The target was a DNA-binding protein from Archaea, possibly a single domain of it.

Target sequence: MERVRLLKTRALNAYERVLDALEAGDYDWAIFLLEQAFQLLIKYILALKLGYFPRVHSISRLLEEAEEVSNEFPDFLARYRNQIAVLEDAYIASRYYPRRYREEDVRDKLEIFKELLELVERHEE

Starting minibinder sequence: MTKEQKQKMINSFIEFSFFIEDLFEGVDPKESREYIKKHGSKKYFKEQKEILKKEGLSPGQASLFDYLADNPEYEEDVLKYLDKLEKEQQ

Here is the predicted structure of the unmutated complex.
Amino acid sequence: MERVRLLKTRALNAYERVLDALEAGDYDWAIFLLEQAFQLLIKYILALKLGYFPRVHSISRLLEEAEEVSNEFPDFLARYRNQIAVLEDAYIASRYYPRRYREEDVRDKLEIFKELLELVERHEE
Amino acid sequence: MTKEQKQKMINSFIEFSFFIEDLFEGVDPKESREYIKKHGSKKYFKEQKEILKKEGLSPGQASLFDYLADNPEYEEDVLKYLDKLEKEQQ
Repeated sequence: MERVRLLKTRALNAYERVLDALEAGDYDWAIFLLEQAFQLLIKYILALKLGYFPRVHSISRLLEEAEEVSNEFPDFLARYRNQIAVLEDAYIASRYYPRRYREEDVRDKLEIFKELLELVERHEE
Repeated sequence: MTKEQKQKMINSFIEFSFFIEDLFEGVDPKESREYIKKHGSKKYFKEQKEILKKEGLSPGQASLFDYLADNPEYEEDVLKYLDKLEKEQQ
């Protein structure tokens, strides 16, 4: 089996865990998992189309590299730069600090993820 | 969060931590298991975090390694996952 296909599978598994975390009211965990889903999905399309992905984990850097696949990826970055910056700053919440995120913060970024998924799937061919 | 939900989340954290290591360096489950048995998972994950930070580990990913290092009660779960990973490579 292709290691490339595993990247997409893990991105979608992370997405499913975001939905579980959202239902449990664990929004900081949901944002962390969503950052992972974004990262893996972009790495998937890079590996699929270019045969490699860079050894970085920044969503912004990965979307910039994906220009080689399509200008739609840096356009996606430009459209959602502030939301992506929030994802890039995500971390597993310390039990010593108040929760940083609310339900709508998670749901807004879930919609952006679905848009990225559609973009990626258009370019799988 | 139920105990079952928490266990699923912890299993996902362990899986993601080794997936991240594999992306940068590759994972030898035998070596990792022997290191953890000898030195503990706290030391393992703290050292892996520092190595991977040099490769561009995100703040969120770094916090994953910190979490696993700071919660050594999951060491048995880590070792069980490494057994599974070793079998998958055969």

Every structure and binding effect described here was computed, and none was measured.

The first design changed Phe24 to Glu in the binder's first helix, and it came out ahead in the prediction. The starting binder had no reliable placement on the target, whereas Glu24 formed a salt bridge with target Arg55. That charge pair may have helped fix the binder's position. This design became the baseline.

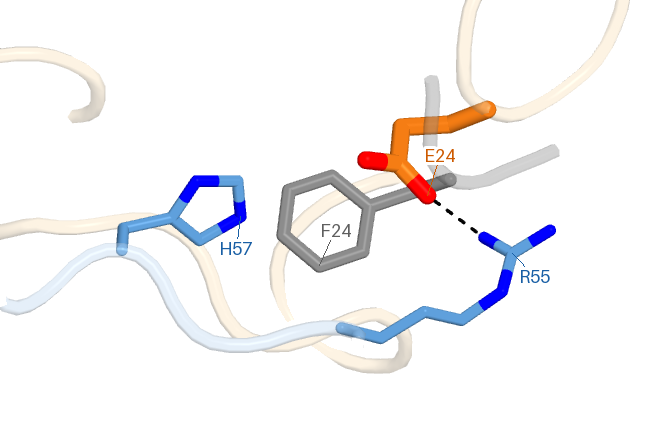
Phe24 to Glu near target Arg55 and His57, with the old side chain gray, the new one orange and target residues blue, as in all close-ups. Only one of the repeated predictions is pictured each time, with dashes for its possible hydrogen bonds; some don't hold up in repeat predictions, and the text doesn't count them.

With Phe13 to Arg, also in the first helix, predicted binding was sharply reduced. Phe13 had rested against target Trp29, Phe32 and Ile92, and with Arg the complex could no longer be modelled with confidence. In this background, the binder apparently depended on that hydrophobic contact. Phe13 stayed.

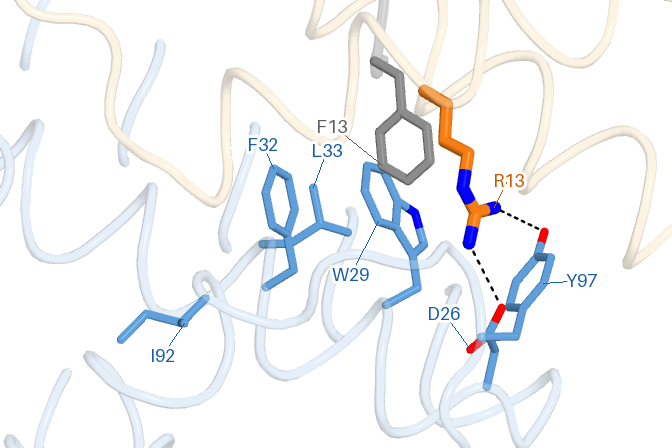
Phe13 to Arg beside target Asp26, Trp29, Phe32, Leu33 and Ile92.

Changing the binder's loop residue Ser58 to Asp left predicted binding essentially unchanged. Ser58 had grazed target Glu35, Gln36, Gln39 and His57, while Asp58 settled against His57 and the binder shifted. Binder Phe16 traded target Ala14 for Leu40 and Tyr91, Ile20 reached target Lys43, and the Glu24 salt bridge and Phe13's contact with Ile92 were lost. Gains and losses seemed to cancel, and Ser58 was kept.

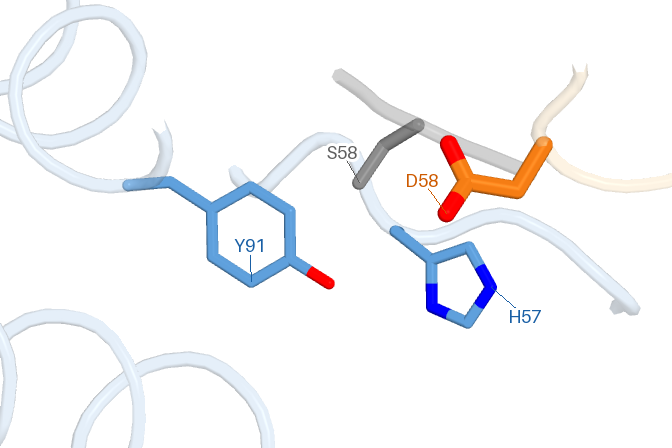
Ser58 to Asp near target His57 and Tyr91, with the old binder laid onto the new pose.

The design carrying Glu15 to Ala was predicted to bind far worse. From the first helix, Glu15 had lain against target Arg10 and formed a salt bridge with it. Alanine can make no such pair, and the binder lost any dependable pose, which suggested that the acid mattered. The baseline stood.

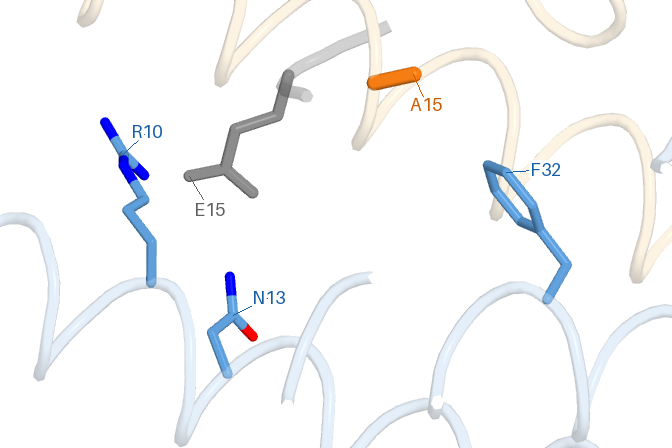
Glu15 to Ala near target Arg10, Asn13 and Phe32, with the variant laid onto the earlier pose.

Asp22 to Glu, further along that helix, made no real difference to predicted binding. A backbone hydrogen bond to target Arg3 gave way to a salt bridge with the same residue, while binder Asp70 lost its pairing with target Arg95. Either acid appeared to suit this basic patch, and Asp22 remained.

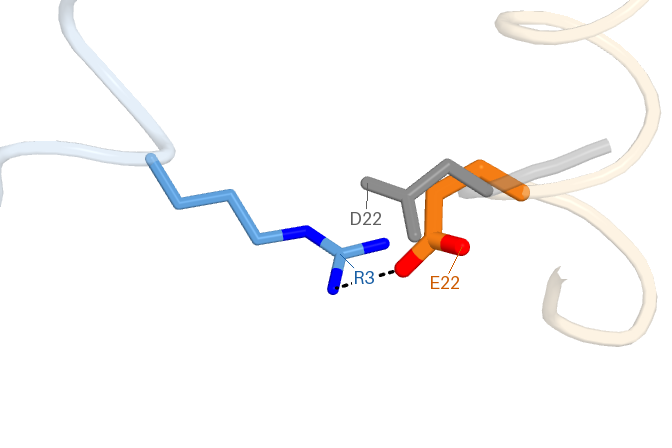
Asp22 to Glu beside target Arg3.

Phe16 to Met, in the middle of the first helix, came out far ahead in the prediction. The ring had contacted target Ala14 and Leu33; methionine kept Ala14 and reached Gln36 and Leu40 instead of Leu33. A slender, flexible hydrophobic chain probably fitted between these helical residues more easily than a rigid ring. Binder Glu24 gained a backbone hydrogen bond to target Arg55, although Gly56 and Gln61 let go of target His57, and Asp70 of Arg95. Met16 joined Glu24 in the baseline.

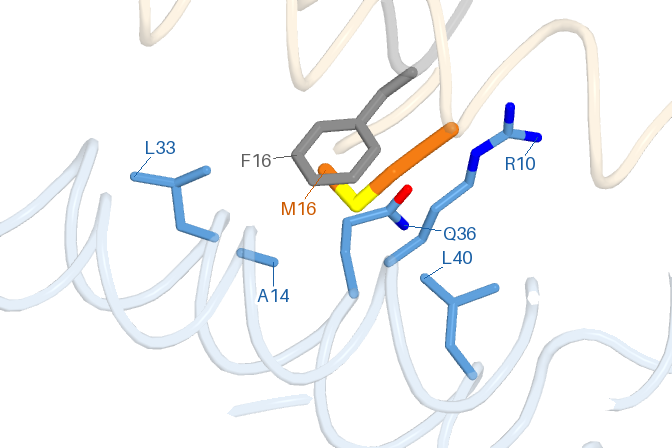
Phe16 to Met among target Arg10, Ala14, Leu33, Gln36 and Leu40.

Predicted binding was improved by Phe19 to Glu, one helical turn on. Phe19 had covered target Arg3, Leu6, Leu7 and Arg10, whereas Glu19 only brushed Arg10. Binder Gln61 gained a hydrogen bond to target Gln36, and Glu15 lost its salt bridge to Arg10. The contacts alone did not explain the gain, though an acid may suit these arginine-rich surroundings better than a ring. Glu19 was carried forward.

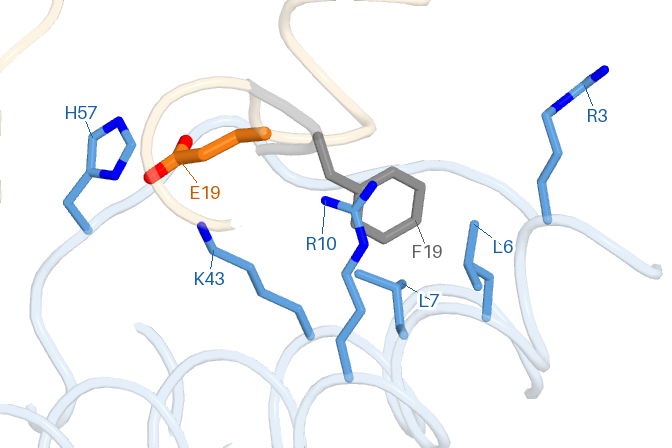
Phe19 to Glu near target Arg3, Leu6, Leu7 and Arg10.

Gln5 to Ala, near the start of the first helix, fell far behind in the prediction. Gln5 had made only a glancing contact with target Glu23, and Ala5 made a similar one with Ala24. Binder Glu19 even gained a salt bridge to target Arg10, so the contacts gave no reason for the drop. Gln5 was retained.

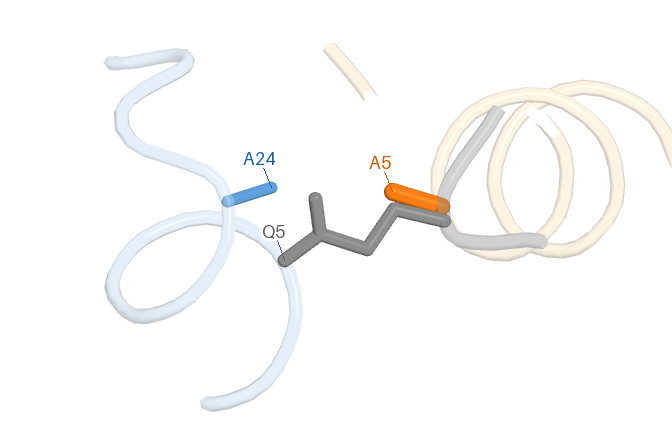
Gln5 to Ala beside target Ala24, with the old binder laid onto the new pose.

For Asp22 to Ala, predicted binding was greatly reduced. Neither side chain held a lasting contact with the target, and the binder gained contacts elsewhere: Lys8 with target Arg17, and salt bridges from Glu15 to Arg10 and Glu25 to Arg55. These did not account for the result. Since Glu had been tolerated here, negative charge may have been what counted. The mutation was dropped.

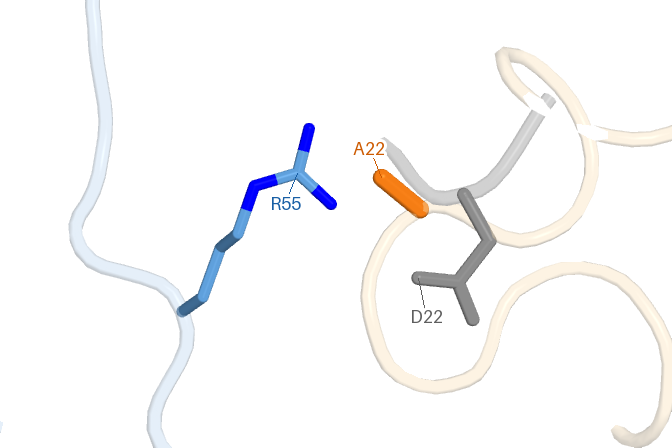
Asp22 to Ala, with target Arg55 drawn.

Shortening Glu55 to Asp in the binder's third helix gave a design predicted to bind much worse. Glu55 had lightly touched target Arg55 and His57, and Asp55 skimmed only Arg55. Binder Glu19 paired with target Arg10, and Ser58 met His57. The contacts explained little, but aspartate is a poorer helix former and may have unsettled this segment. Glu55 stayed.

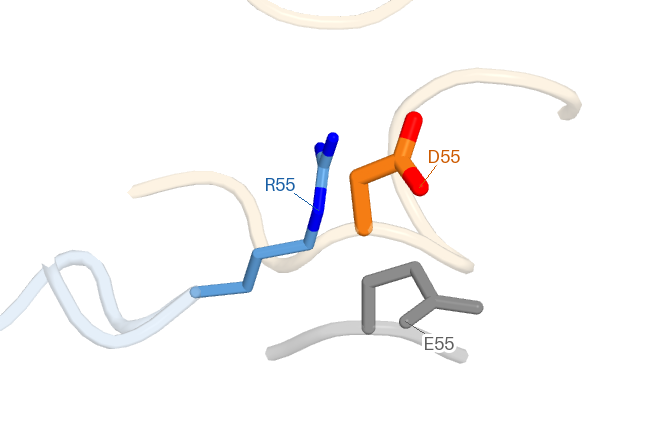
Binder Glu55 to Asp beside target Arg55.

Glu15 to Met came out well behind in the prediction, by a large margin. Glu15 had no persistent target contact in this baseline, yet with methionine the binder's placement became uncertain, as it had with alanine. Both replacements favor helices and both remove the charge, so attraction to the basic target surface was the likelier loss. Glu15 was kept.

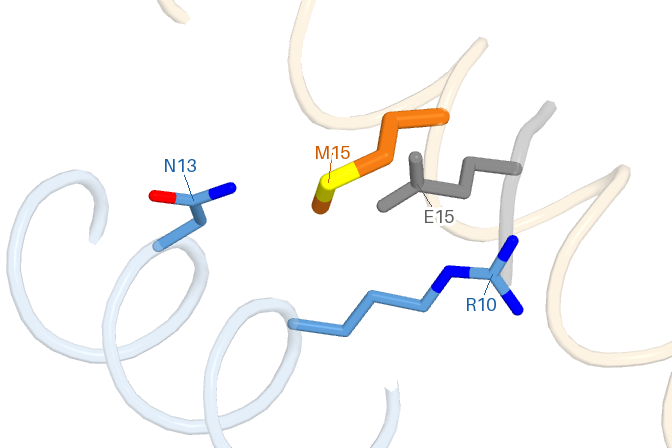
Glu15 to Met near target Arg10 and Asn13.

After Leu57 to Ile, in a binder loop, predicted binding was steeply reduced. Both residues made only faint contact with target His57, leaving the result unexplained at the interface. Isoleucine branches closer to the backbone and might have strained the loop. The baseline kept Leu57.

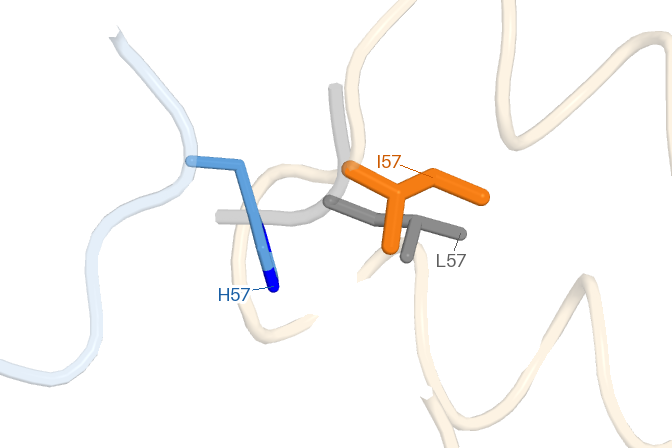
Binder Leu57 to Ile beside target His57.

Phe13 to Arg, now on the baseline containing Met16 and Glu19, was predicted to bind better. Phe13 had contacted target Trp29, Leu33 and Ile92. Arg13 still lay against Trp29 and added a salt bridge to Asp26, a fitting use of a long side chain with a charged tip. Binder Met9 moved from target Trp29 to Ala24 and Asp26, Ser12 left Arg17 to hydrogen bond with Trp29, and Gly60 lost its backbone bond to Ala90. The same mutation had been very costly earlier; perhaps the intervening changes had secured the helix enough to spare the ring. Arg13 entered the baseline.

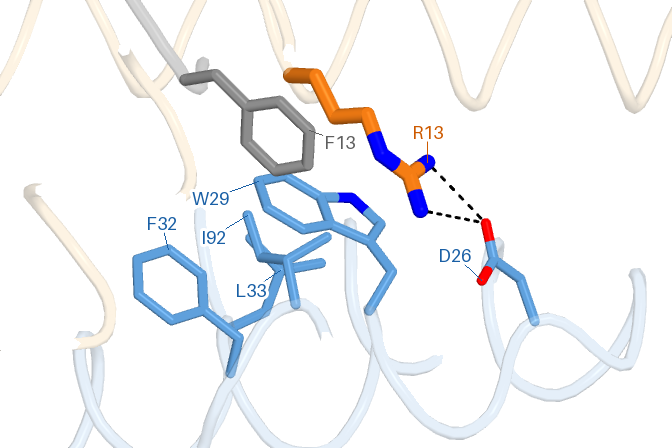
Phe13 to Arg beside target Asp26, Trp29, Phe32, Leu33 and Ile92.

Pro59 to Asp, at the start of the fourth helix, finished about level in the prediction. Proline had sat against target Tyr91, which aspartate hardly reached, and binder Gln61 lost contact with target Phe32. A new salt bridge from Glu19 to target Arg17 and a backbone hydrogen bond from Glu24 to target Arg55 may have compensated. Pro59 remained.

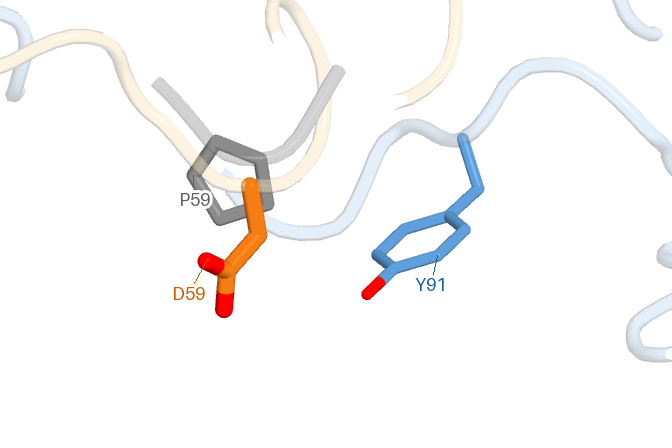
Pro59 to Asp beside target Tyr91.

Predicted binding was about the same with Glu19 to Asp. Both acids lay against target Arg10, and the shorter one also formed a salt bridge with it. However, binder Lys8 parted from target Asp20 and Glu15 from Arg17, possibly offsetting the gain. Glu19 was retained.

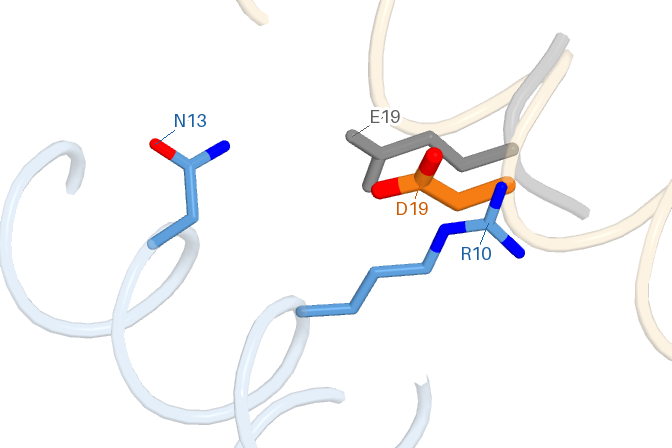
Glu19 to Asp near target Arg10 and Asn13.

Asp70 to Glu, in the fourth helix, was predicted to bind neither better nor worse. Each acid only grazed target Arg95, so the extra length seemed to offer nothing at this edge of the interface. Asp70 stayed.

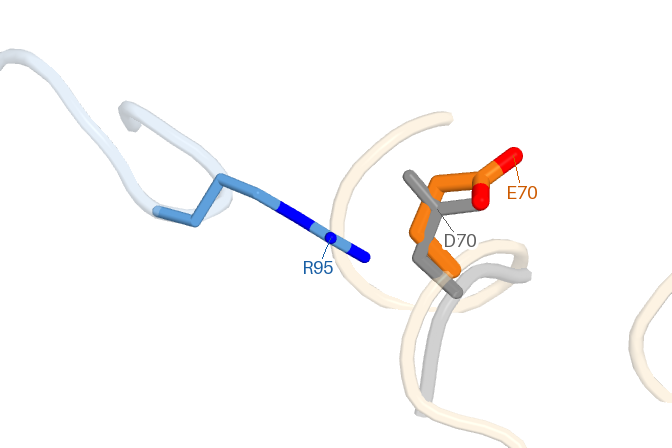
Asp70 to Glu beside target Arg95.

Reversing the charge with Glu55 to Arg left predicted binding roughly unchanged. The binder lost its slight contact with target Arg55, along with the salt bridges from Lys8 to target Asp20 and Glu15 to Arg17. With Arg tolerated and Asp costly, this position seemed to need a long, helix-friendly residue more than a particular charge. The mutation was not adopted.

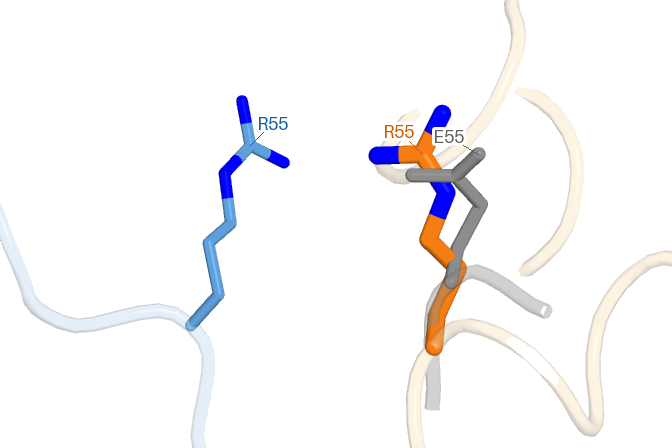
Binder Glu55 to Arg near target Arg55.

The best design overall combined Phe24 to Glu, Phe16 to Met, Phe19 to Glu and Phe13 to Arg. It came out far ahead of the start in the prediction, with a confidently modelled interface.

Final sequence: MTKEQKQKMINSRIEMSFEIEDLEEGVDPKESREYIKKHGSKKYFKEQKEILKKEGLSPGQASLFDYLADNPEYEEDVLKYLDKLEKEQQ

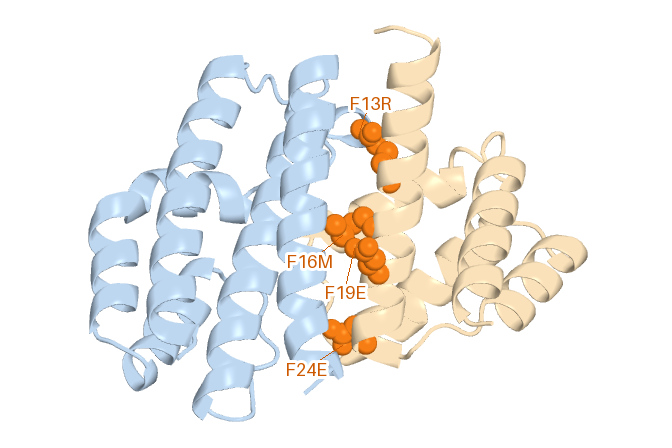
The whole final complex, with the target pale blue, the binder pale orange and side chains that differ from the start as orange spheres.

For this target, the predictions favored a hydrophobic center bordered by matched charges. In the final model, binder Met16 lay on target Trp29 and Gln36, Leu64 on Trp29, Phe32 and Ile92, Leu23 on Leu7 and Pro59 on Tyr91. Ser12, Gln61 and Ser63 added hydrogen bonds to target Trp29, Gln36 and the Ile92 backbone, though most of these positions were never varied. Flexible methionine was preferred to an aromatic ring at binder position 16.

The predictions also favored acids facing the target's arginines: Glu15 toward Arg17, Glu or Asp at 19 and 22 near Arg10 and Arg3, and Glu24 toward Arg55. Target Asp20 and Asp26 were met by binder Lys8 and Arg13, with Arg13 helping only once Met16 and Glu19 were present. The models argued against phenylalanine at binder positions 16, 19 and 24, against removing the charge at 15 or 22, and against Ala5, Asp55 and Ile57, which were costly even though those positions had little contact with the target.